The target was an HTH iclR-type domain-containing protein from Chloroflexota.

Target sequence: MAFWHSKQEERELMDQLIRQNPGIRPAELARLLGVHRATVLRRLPSMEEAGYLYSEDERGGLYPFKRIR

Starting antibody Fv, with heavy and light chains each numbered sequentially: VH: EVQLVQSGAEVKKPGASVKVSCKASGYDFTSNIMHWVRQAPGQGLEWIGGINPALNWAKYRQKFQGRVTMTADTSTSTVYMELSSLRSEDTAVYYCARLVPTEYQWSDVHKFDVWGQGTLVTVSS VL: DVQVTQSPSSLSASVGDRVTITCRSSQSLLDDEGDNFLSWYLHKPGKAPQLLIYEASTRESGVPDRFSGSGSGTDFTLTISSLQPEDFATYYCMQLLYGPLTFGQGTKVEIK

The two are predicted to dock like this:
């Protein structure tokens, strides 16, 4: 994976996919990225540390916050 | 039962183009990146590039940039690699291979677990 | 590009011999989580490459246990503990931490 995307490029792609598909679940995001669902779940906290903010519905669907730092 | 089946051998003249197909079966075609690797006679393996079929998004090794195009057709679960402006040094066996995460879910390491049977492309001057 | 260099380029051995192939990378293949991004493949003429070892030391399912991998960082070893007639092939290491993906030049193992 690292040879395909740097960690920052992967964060940018994940953010782009969530913005383009509001309500996307981690499993579908993992499918689009070609990684385990567990990988997506591990990376979400690091994305929040990097300033990419999301809300989550009851089913785990991800939505972008408009207040991105 | 995962299989990658490639199109048959091709003979081309210098300056022509070739388009090799790789049909996938036995898994969700859009869940993994498909890559292309070639081996020229007497040479080692050389990575060409890959395509994410879910996003229809490709990256190529720099030396092939401008001559290679990879596309995916999800309706037929088929990836294509087209190489243009062929030269004699492009004579090689071309392989598709899928890249999957390893069984260890906490690792970001991936592996080429299934390969196509190979397609011989001969460029004769 | 990250170079991976194999040694030897070729060797001849008898059935039952212990064979060792080394792979040296120009940069460390450990990521920041401690995983080694190195794999070993077997390739026979007219056939598709076959994955043997991933993550430096983990054997792919269905690969006989006479194949083993070891090493970390920049230096890696593939060992065949008791060479069989079906093991004549060219063996490649491959790194997948840095783009572009790069293979070693290959080690041709010939059975006497």
């Amino acid at each position: 994976m690292a040879f395909w995307h740097s960690k920052q490029e992967e964060r940018e792609l994940m953010d782009q996919l969530i913005r383009q598909n509001p309500g996307i679940r981690p499993a579908e995001l993992a499918r689009l990225l070609g990684v385990h669902r567990a990988t997506v779940l591990r990376r979400l906290p690091s994305m929040e540390e990097a300033g990419y903010l999301y809300s989550e519905d009851e089913r785990g669907g991800l939505y972008p916050f408009k207040r991105i730092r | 039962e995962v299989q990658l089946v490639q199109s048959g051998a091709e003979v081309k003249k210098p300056g022509a183009s070739v388009k090799v197909s790789c049909k996938a079966s036995g898994y969700d075609f859009t869940s993994n990146i498909m890559h292309w690797v070639r081996q020229a006679p007497g040479q080692g393996l050389e990575w060409i590039g890959g395509i994410n079929p879910a996003l229809n998004w490709a990256k190529y090794r720099q030396k092939f940039q401008g001559r290679v195009t990879m596309t995916a057709d999800t309706s037929t679960s088929t990836v294509y690699m087209e190489l243009s402006s062929l030269r004699s040094e492009d004579t090689a066996v071309y392989y598709c291979a899928r890249l999957v995460p390893t069984e260890y879910q906490w690792s970001d390491v991936h592996k080429f677990d299934v390969w196509g049977q190979g397609t011989l492309v001969t460029v004769s001057s | 590009d990250v170079q991976v260099t194999q040694s030897p380029s070729s060797l001849s051995a008898s059935v039952g011999d212990r064979v060792t192939i080394t792979c040296r990378s120009s940069q460390s293949l450990l990521d920041d989580e401690g995983d080694n991004f190195l794999s070993w493949y077997l390739h026979k003429p007219g056939k598709a490459p076959q994955l043997l070892i991933y993550e430096a030391s983990t054997r792919e399912s269905g690969v006989p246990d006479r194949f083993s991998g070891s090493g970390s960082g920049t230096d890696f070893t593939l060992t065949i503990s008791s060479l069989q007639p079906e093991d004549f092939a060219t063996y490649y290491c491959m790194q997948l931490l840095y783009g572009p993906l790069t293979f070693g030049q290959g080690t041709k193992v010939e059975i006497k």

All structures and outcomes reported here are computed predictions, plausible but untested by experiment.

## Candidate 1: heavy H110Y

Put simply, heavy H110Y was predicted to make the binder hold the target less tightly. In the starting design, heavy His110 in CDR-H3 formed a hydrogen bond to the backbone of target Gly34. With tyrosine there, the binder could not be placed reliably on the target. The longer side chain may have been unable to keep that bond in the space available. The starting design was retained.

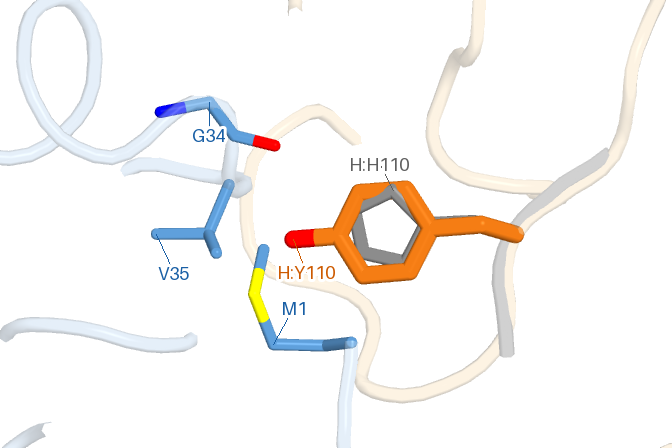
Heavy H110Y is overlaid on the starting pose, with the old side chain in gray, the new one in orange, and target Met1, Gly34 and Val35 in blue. These views use one predicted model apiece and draw its polar contacts as dashes; the discussion ignores those that don't recur across predictions.

## Candidate 2: heavy Q105E

Carrying heavy Q105E, the modelled complex appeared more stable than that of the starting design. Glutamine and glutamate at this CDR-H3 position both lay against target His36 and made a backbone hydrogen bond to target Arg42, so the contacts did not explain the gain. A negative charge may have suited the basic patch around target Arg42 and Arg43. The replacement was carried forward.

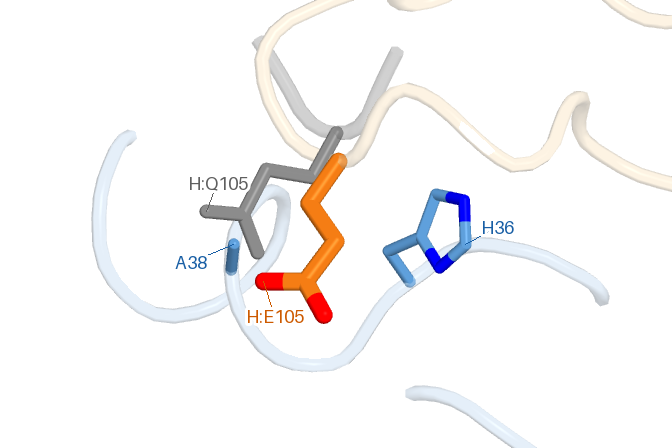
Heavy Q105E is shown beside target His36 and Ala38.

## Candidate 3: heavy W57E

With heavy W57E in place, the binder was predicted to bind better than the best design so far. Heavy Trp57 in CDR-H2 had rested against target Trp4 and His5. Glutamate stayed against His5 and formed hydrogen bonds to both residues, suggesting that this target loop preferred a hydrogen-bond acceptor to a large ring. Elsewhere, heavy Leu55 gained contact with target Leu32, and heavy Glu105 with target Ala38. The replacement was kept.

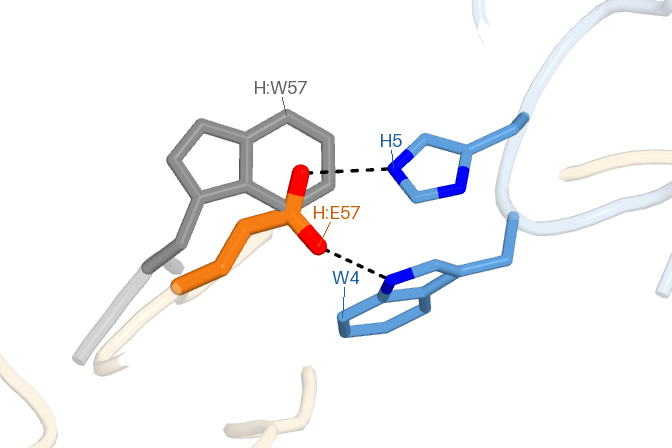
Heavy W57E is shown with target Trp4 and His5.

## Candidate 4: heavy E57N

The predicted interaction of the heavy E57N variant lost strength against the best design so far. Asparagine gave up the glutamate's hydrogen bonds to target Trp4 and His5 and made no lasting target contact, although heavy Lys59 gained a hydrogen bond to target His5. Polarity alone therefore seemed insufficient: the shorter, neutral side chain probably lacked the necessary reach or charge. Heavy Glu57 was retained.

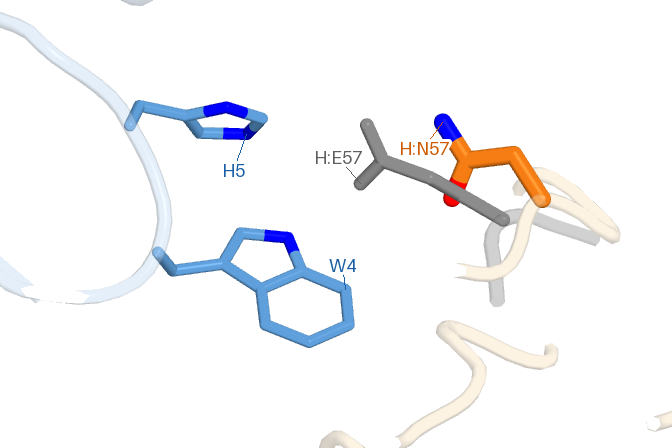
Heavy E57N is shown with target Trp4 and His5.

## Candidate 5: heavy A54I/E105Y

Heavy A54I/E105Y was predicted to make the binder hold the target far less tightly. Heavy Ala54 in CDR-H2 had touched target Leu32, while heavy Glu105 had met target His36 and Ala38 and made a backbone hydrogen bond to target Arg42. The variant yielded no dependable binding geometry. Added bulk at either site, or the lost negative charge, could have been responsible, but the effects could not be separated. Neither replacement was kept.

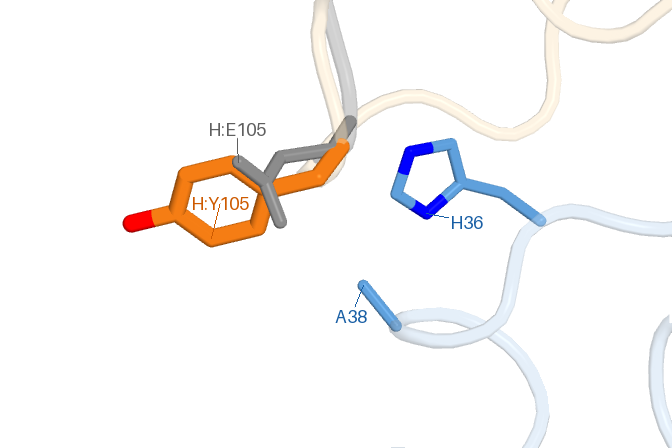
Heavy E105Y is shown near target His36 and Ala38.

## Candidate 6: heavy N52W

Carrying heavy N52W, the modelled complex appeared less stable than that of the best design so far. Heavy Asn52 in CDR-H2 had formed a hydrogen bond to the backbone of target Leu32. Tryptophan instead lay against target Met1, Trp4, His5 and Leu33.

The surroundings also changed. Heavy Ala54 and Leu55 lost contact with target Leu32, and heavy Thr30 lost its hydrogen bond to target Arg31. Heavy Asp28 gained a salt bridge to that arginine, and heavy Glu57 settled against target Trp4. The new contacts apparently did not compensate for the lost hydrogen bonds and close fit. Heavy Asn52 was retained.

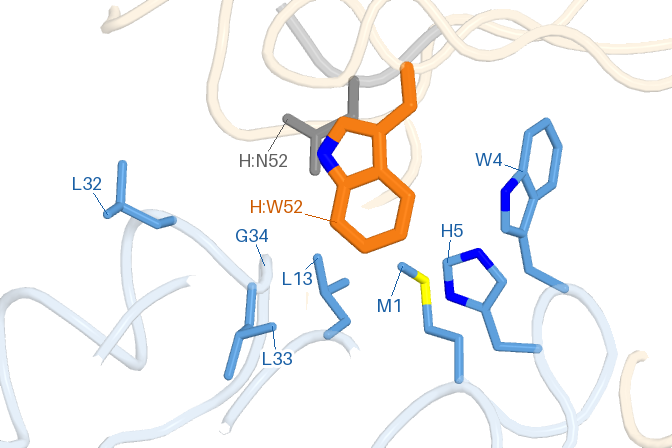
Heavy N52W is shown among target Met1, Trp4, His5, Leu32 and Leu33.

## Candidate 7: heavy S107Q

With heavy S107Q in place, the binder was expected to bind the target worse. Heavy Ser107 in CDR-H3 had only grazed target His36 and Arg42, and glutamine made similarly faint contact with target Thr39 and Arg42. These marginal contacts offered no clear explanation for the loss. Serine was retained.

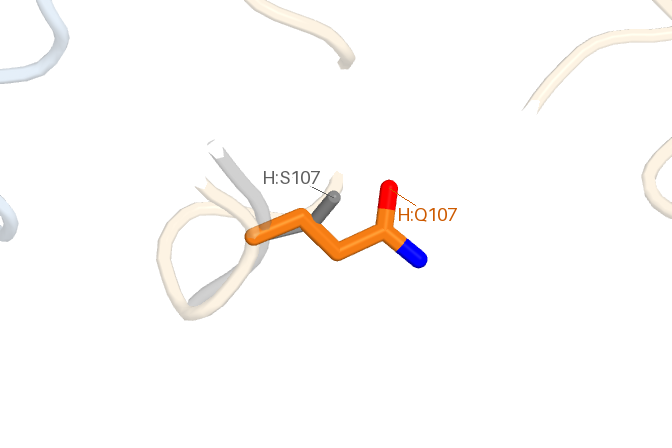
Heavy S107Q is shown with no target residue near enough to be drawn.

## Candidate 8: heavy I51M/P101Y

The predicted interaction of the heavy I51M/P101Y variant was far weaker than that of the best design so far. Heavy Ile51 in CDR-H2 had scarcely reached target Trp4, whereas heavy Pro101 in CDR-H3 had sat against target Val35 and His36. No reliable arrangement of the complex emerged for the variant. Exchanging a compact, rigid proline for tyrosine could have reshaped the loop or crowded the target, although the methionine may also have contributed. Both replacements were dropped.

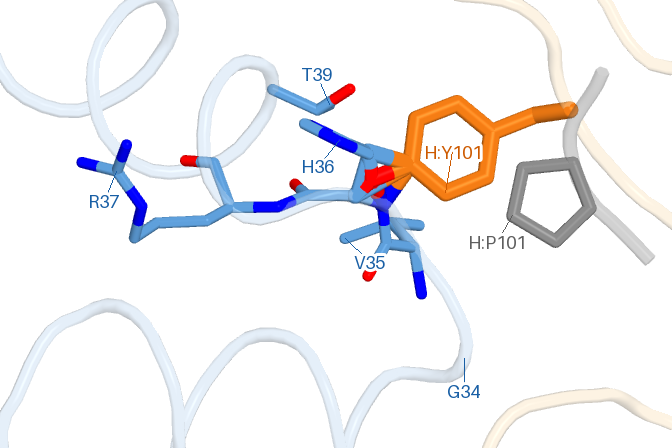
Heavy P101Y is shown with target Gly34, Val35, His36, Arg37 and Thr39.

## Candidate 9: heavy E57L/T102S

In short, heavy E57L/T102S was predicted to loosen the binder's hold on the target. Heavy Leu57 lacked the glutamate's hydrogen bonds and only brushed target Trp4, His5 and Leu13. In CDR-H3, heavy Ser102 preserved the backbone hydrogen bond that threonine had made to target His36.

Heavy Pro101 lost contact with target Val35, as did heavy Glu105 with target Ala38, while light Leu96 gained contact with target Phe3. The missing glutamate bonds were a plausible cause, consistent with heavy E57N, but the serine's effect was not isolated. Neither replacement was kept.

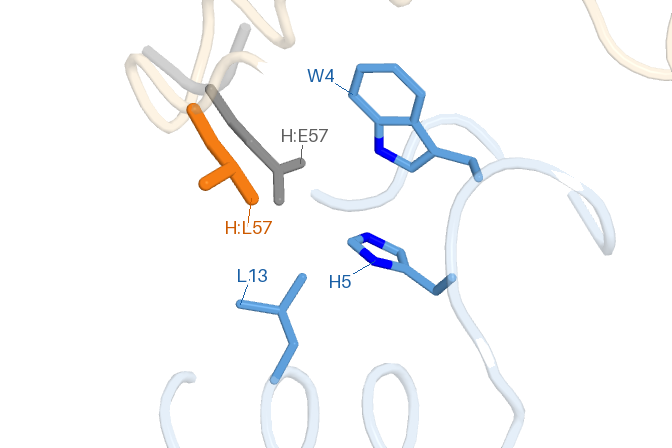
Heavy E57L is shown with target Trp4, His5 and Leu13.

## Candidate 10: light Y98R

Carrying light Y98R, the modelled complex appeared about as stable as that of the best design so far. Both tyrosine and arginine at this CDR-L3 position made only glancing contact with target Phe3, which may explain why so different a side chain was tolerated. Heavy Glu57 no longer rested against target His5, at no evident net cost. The replacement was not carried forward.

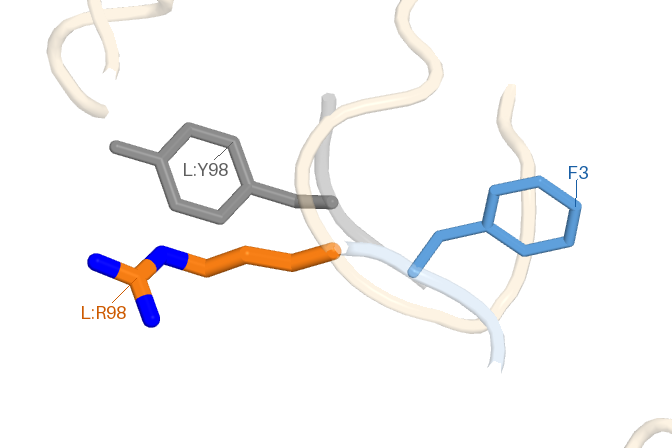
Light Y98R is shown beside target Phe3.

## Candidate 11: heavy K59Y

With heavy K59Y in place, the binder was predicted to bind far worse. Heavy Lys59 in CDR-H2 had lain against target Trp4 and formed a hydrogen bond to its backbone. The tyrosine variant could not be positioned with confidence. Lysine combines a flexible hydrocarbon stem with a charged hydrogen-bond donor, and a rigid, neutral ring probably could not fill both roles. Lysine was retained.

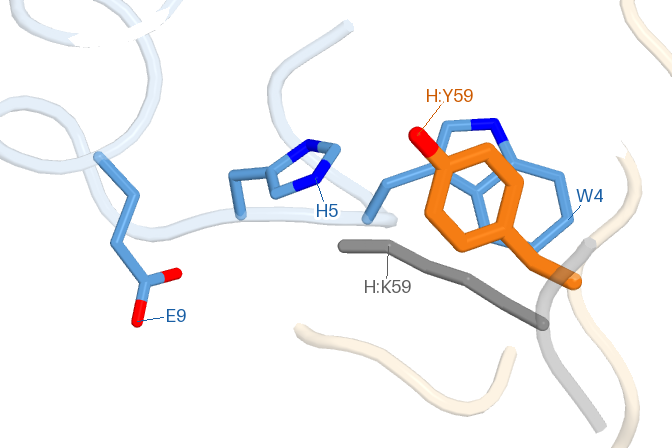
Heavy K59Y is shown with target Trp4, His5 and Glu9.

## Candidate 12: heavy E57Y

The computed interaction of the heavy E57Y variant lost strength against the best design so far. Tyrosine stayed against target His5 but lacked the glutamate's hydrogen bonds to target Trp4 and His5. Heavy Leu55 also parted from target Leu32, while heavy Asp28 gained a salt bridge with target Arg31 and heavy Leu99 met target Met1. As with the original tryptophan, ring contact seemed a poor substitute for the glutamate's bonds. Heavy Glu57 was retained.

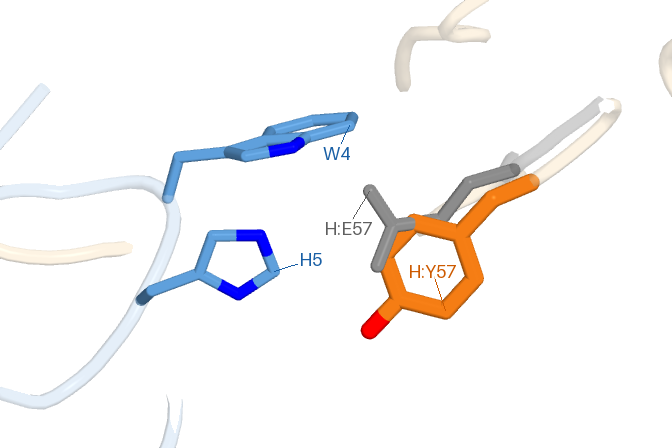
Heavy E57Y is shown with target Trp4 and His5.

## Candidate 13: heavy I33H

Put simply, heavy I33H was predicted to make the binder hold the target far more tightly. Isoleucine and histidine at this CDR-H1 position both lay against target Met1 and Trp4, and the only other change was that heavy Glu57 ceased to rest against target His5. The contacts thus did not account for the large gain. One possibility was that the flat, polar imidazole fitted beside the target's tryptophan better than a branched aliphatic group. The replacement was carried forward.

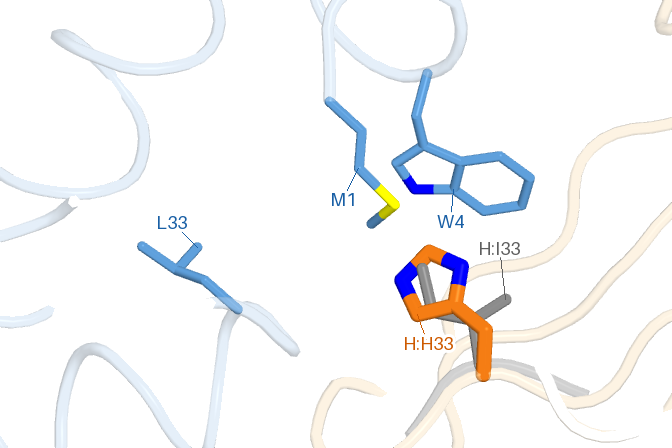
Heavy I33H is shown with target Met1, Trp4 and Leu33.

## Candidate 14: heavy Y104N/W106D

Carrying heavy Y104N/W106D, the modelled complex appeared more stable than that of the best design so far. In CDR-H3, heavy Asn104 only skimmed target His36, as tyrosine had. Heavy Trp106 had made a backbone hydrogen bond to target Arg42, whereas aspartate had only slight contact with that residue.

No new contact explained the improvement. Additional negative charge near the target's arginines, or the removal of bulky rings from the loop, may have helped, but neither replacement could be credited alone. Both were kept.

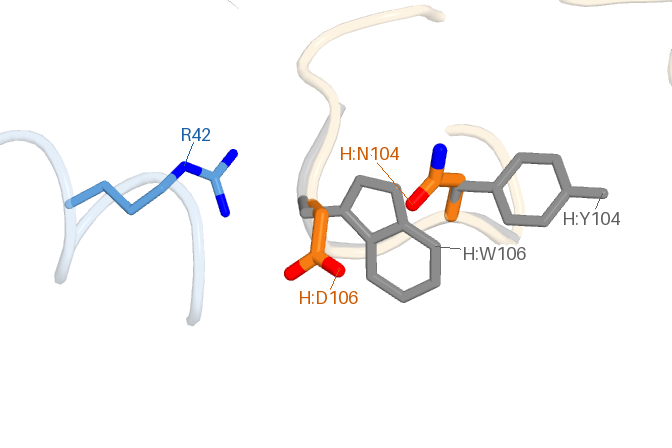
Heavy Y104N/W106D is shown with target Arg42.

## Candidate 15: heavy N52V/D106Q

With heavy N52V/D106Q in place, the binder was expected to bind far worse. Heavy Val52 touched target Trp4 but could not reproduce the asparagine's hydrogen bond to the backbone of target Leu32, and heavy Leu55 lost contact with that leucine. Heavy Gln106, like aspartate, remained at the fringe of target Arg42. The losses at target Leu32 echoed those with heavy N52W, though removing the negative charge may also have mattered. Both replacements were dropped.

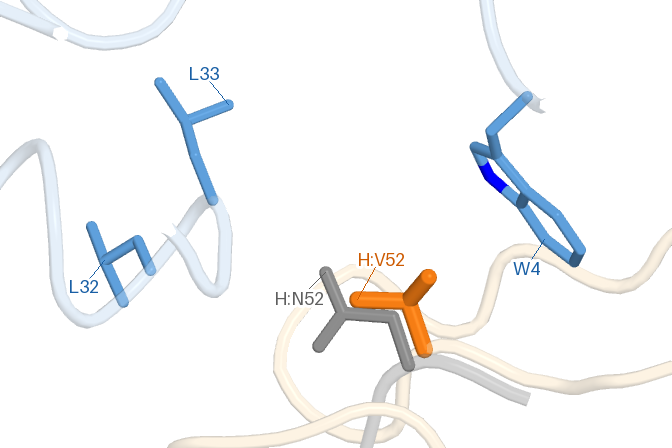
Heavy N52V is shown with target Trp4, Leu32 and Leu33.

## Candidate 16: heavy A54V

The predicted interaction of the heavy A54V variant roughly kept the strength of the best design so far. Valine touched target Leu32 as alanine had, while neighboring heavy Leu55 lost contact with target Leu13. The site seemed to accept a modestly larger hydrophobic group without benefiting from it. Alanine was retained.

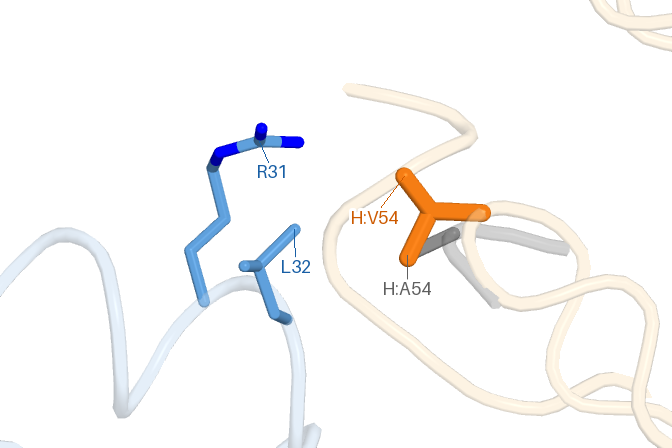
Heavy A54V is shown beside target Arg31 and Leu32.

## Final design

Candidate 14 was the best design overall, carrying heavy I33H/W57E/Y104N/Q105E/W106D and an unchanged light chain. It was predicted to bind far better than the starting design, and its interface was modelled with confidence.

Final sequence: VH: EVQLVQSGAEVKKPGASVKVSCKASGYDFTSNHMHWVRQAPGQGLEWIGGINPALNEAKYRQKFQGRVTMTADTSTSTVYMELSSLRSEDTAVYYCARLVPTENEDSDVHKFDVWGQGTLVTVSS VL: DVQVTQSPSSLSASVGDRVTITCRSSQSLLDDEGDNFLSWYLHKPGKAPQLLIYEASTRESGVPDRFSGSGSGTDFTLTISSLQPEDFATYYCMQLLYGPLTFGQGTKVEIK

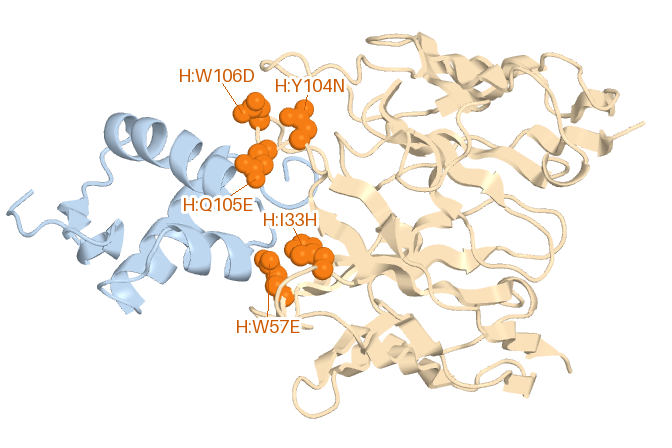
The final complex is shown with the target in pale blue, the binder in pale orange, and side chains that differ from the start as orange spheres.

## What the predictions favored

At the target's N-terminal loop, the predictions favored close packing combined with well-placed polar groups. Target Phe3 was met by heavy His35 and Leu99 and light Leu101, with a backbone hydrogen bond from light Leu97. Around target Trp4, the preferred residues were histidine at heavy 33, a hydrogen-bonding glutamate at heavy 57 and a flexible lysine at heavy 59. Nearby, light Asp32 paired with target Lys7.

From target Arg31 to His36, the favored design used compact hydrogen-bonding side chains: heavy Thr30 bonded to target Arg31, and heavy Asn52 and His110 to the target backbone. Heavy Ala54, Leu55 and Pro101 supplied hydrophobic contact, and heavy Thr102 a backbone hydrogen bond. Near target Arg42 and Arg43, the predictions favored an acidic CDR-H3, with heavy Asp108 forming salt bridges and glutamate preferred to glutamine at heavy 105. Heavy Asp106 was favored together with heavy Asn104.

The predictions argued against large aromatic residues at heavy 52, 57, 59 and 110, against glutamine at heavy 107, and generally against trading side-chain hydrogen bonds for bulk. Tyrosine at heavy 101 or 105 was also disfavored, although each was tested only alongside another replacement.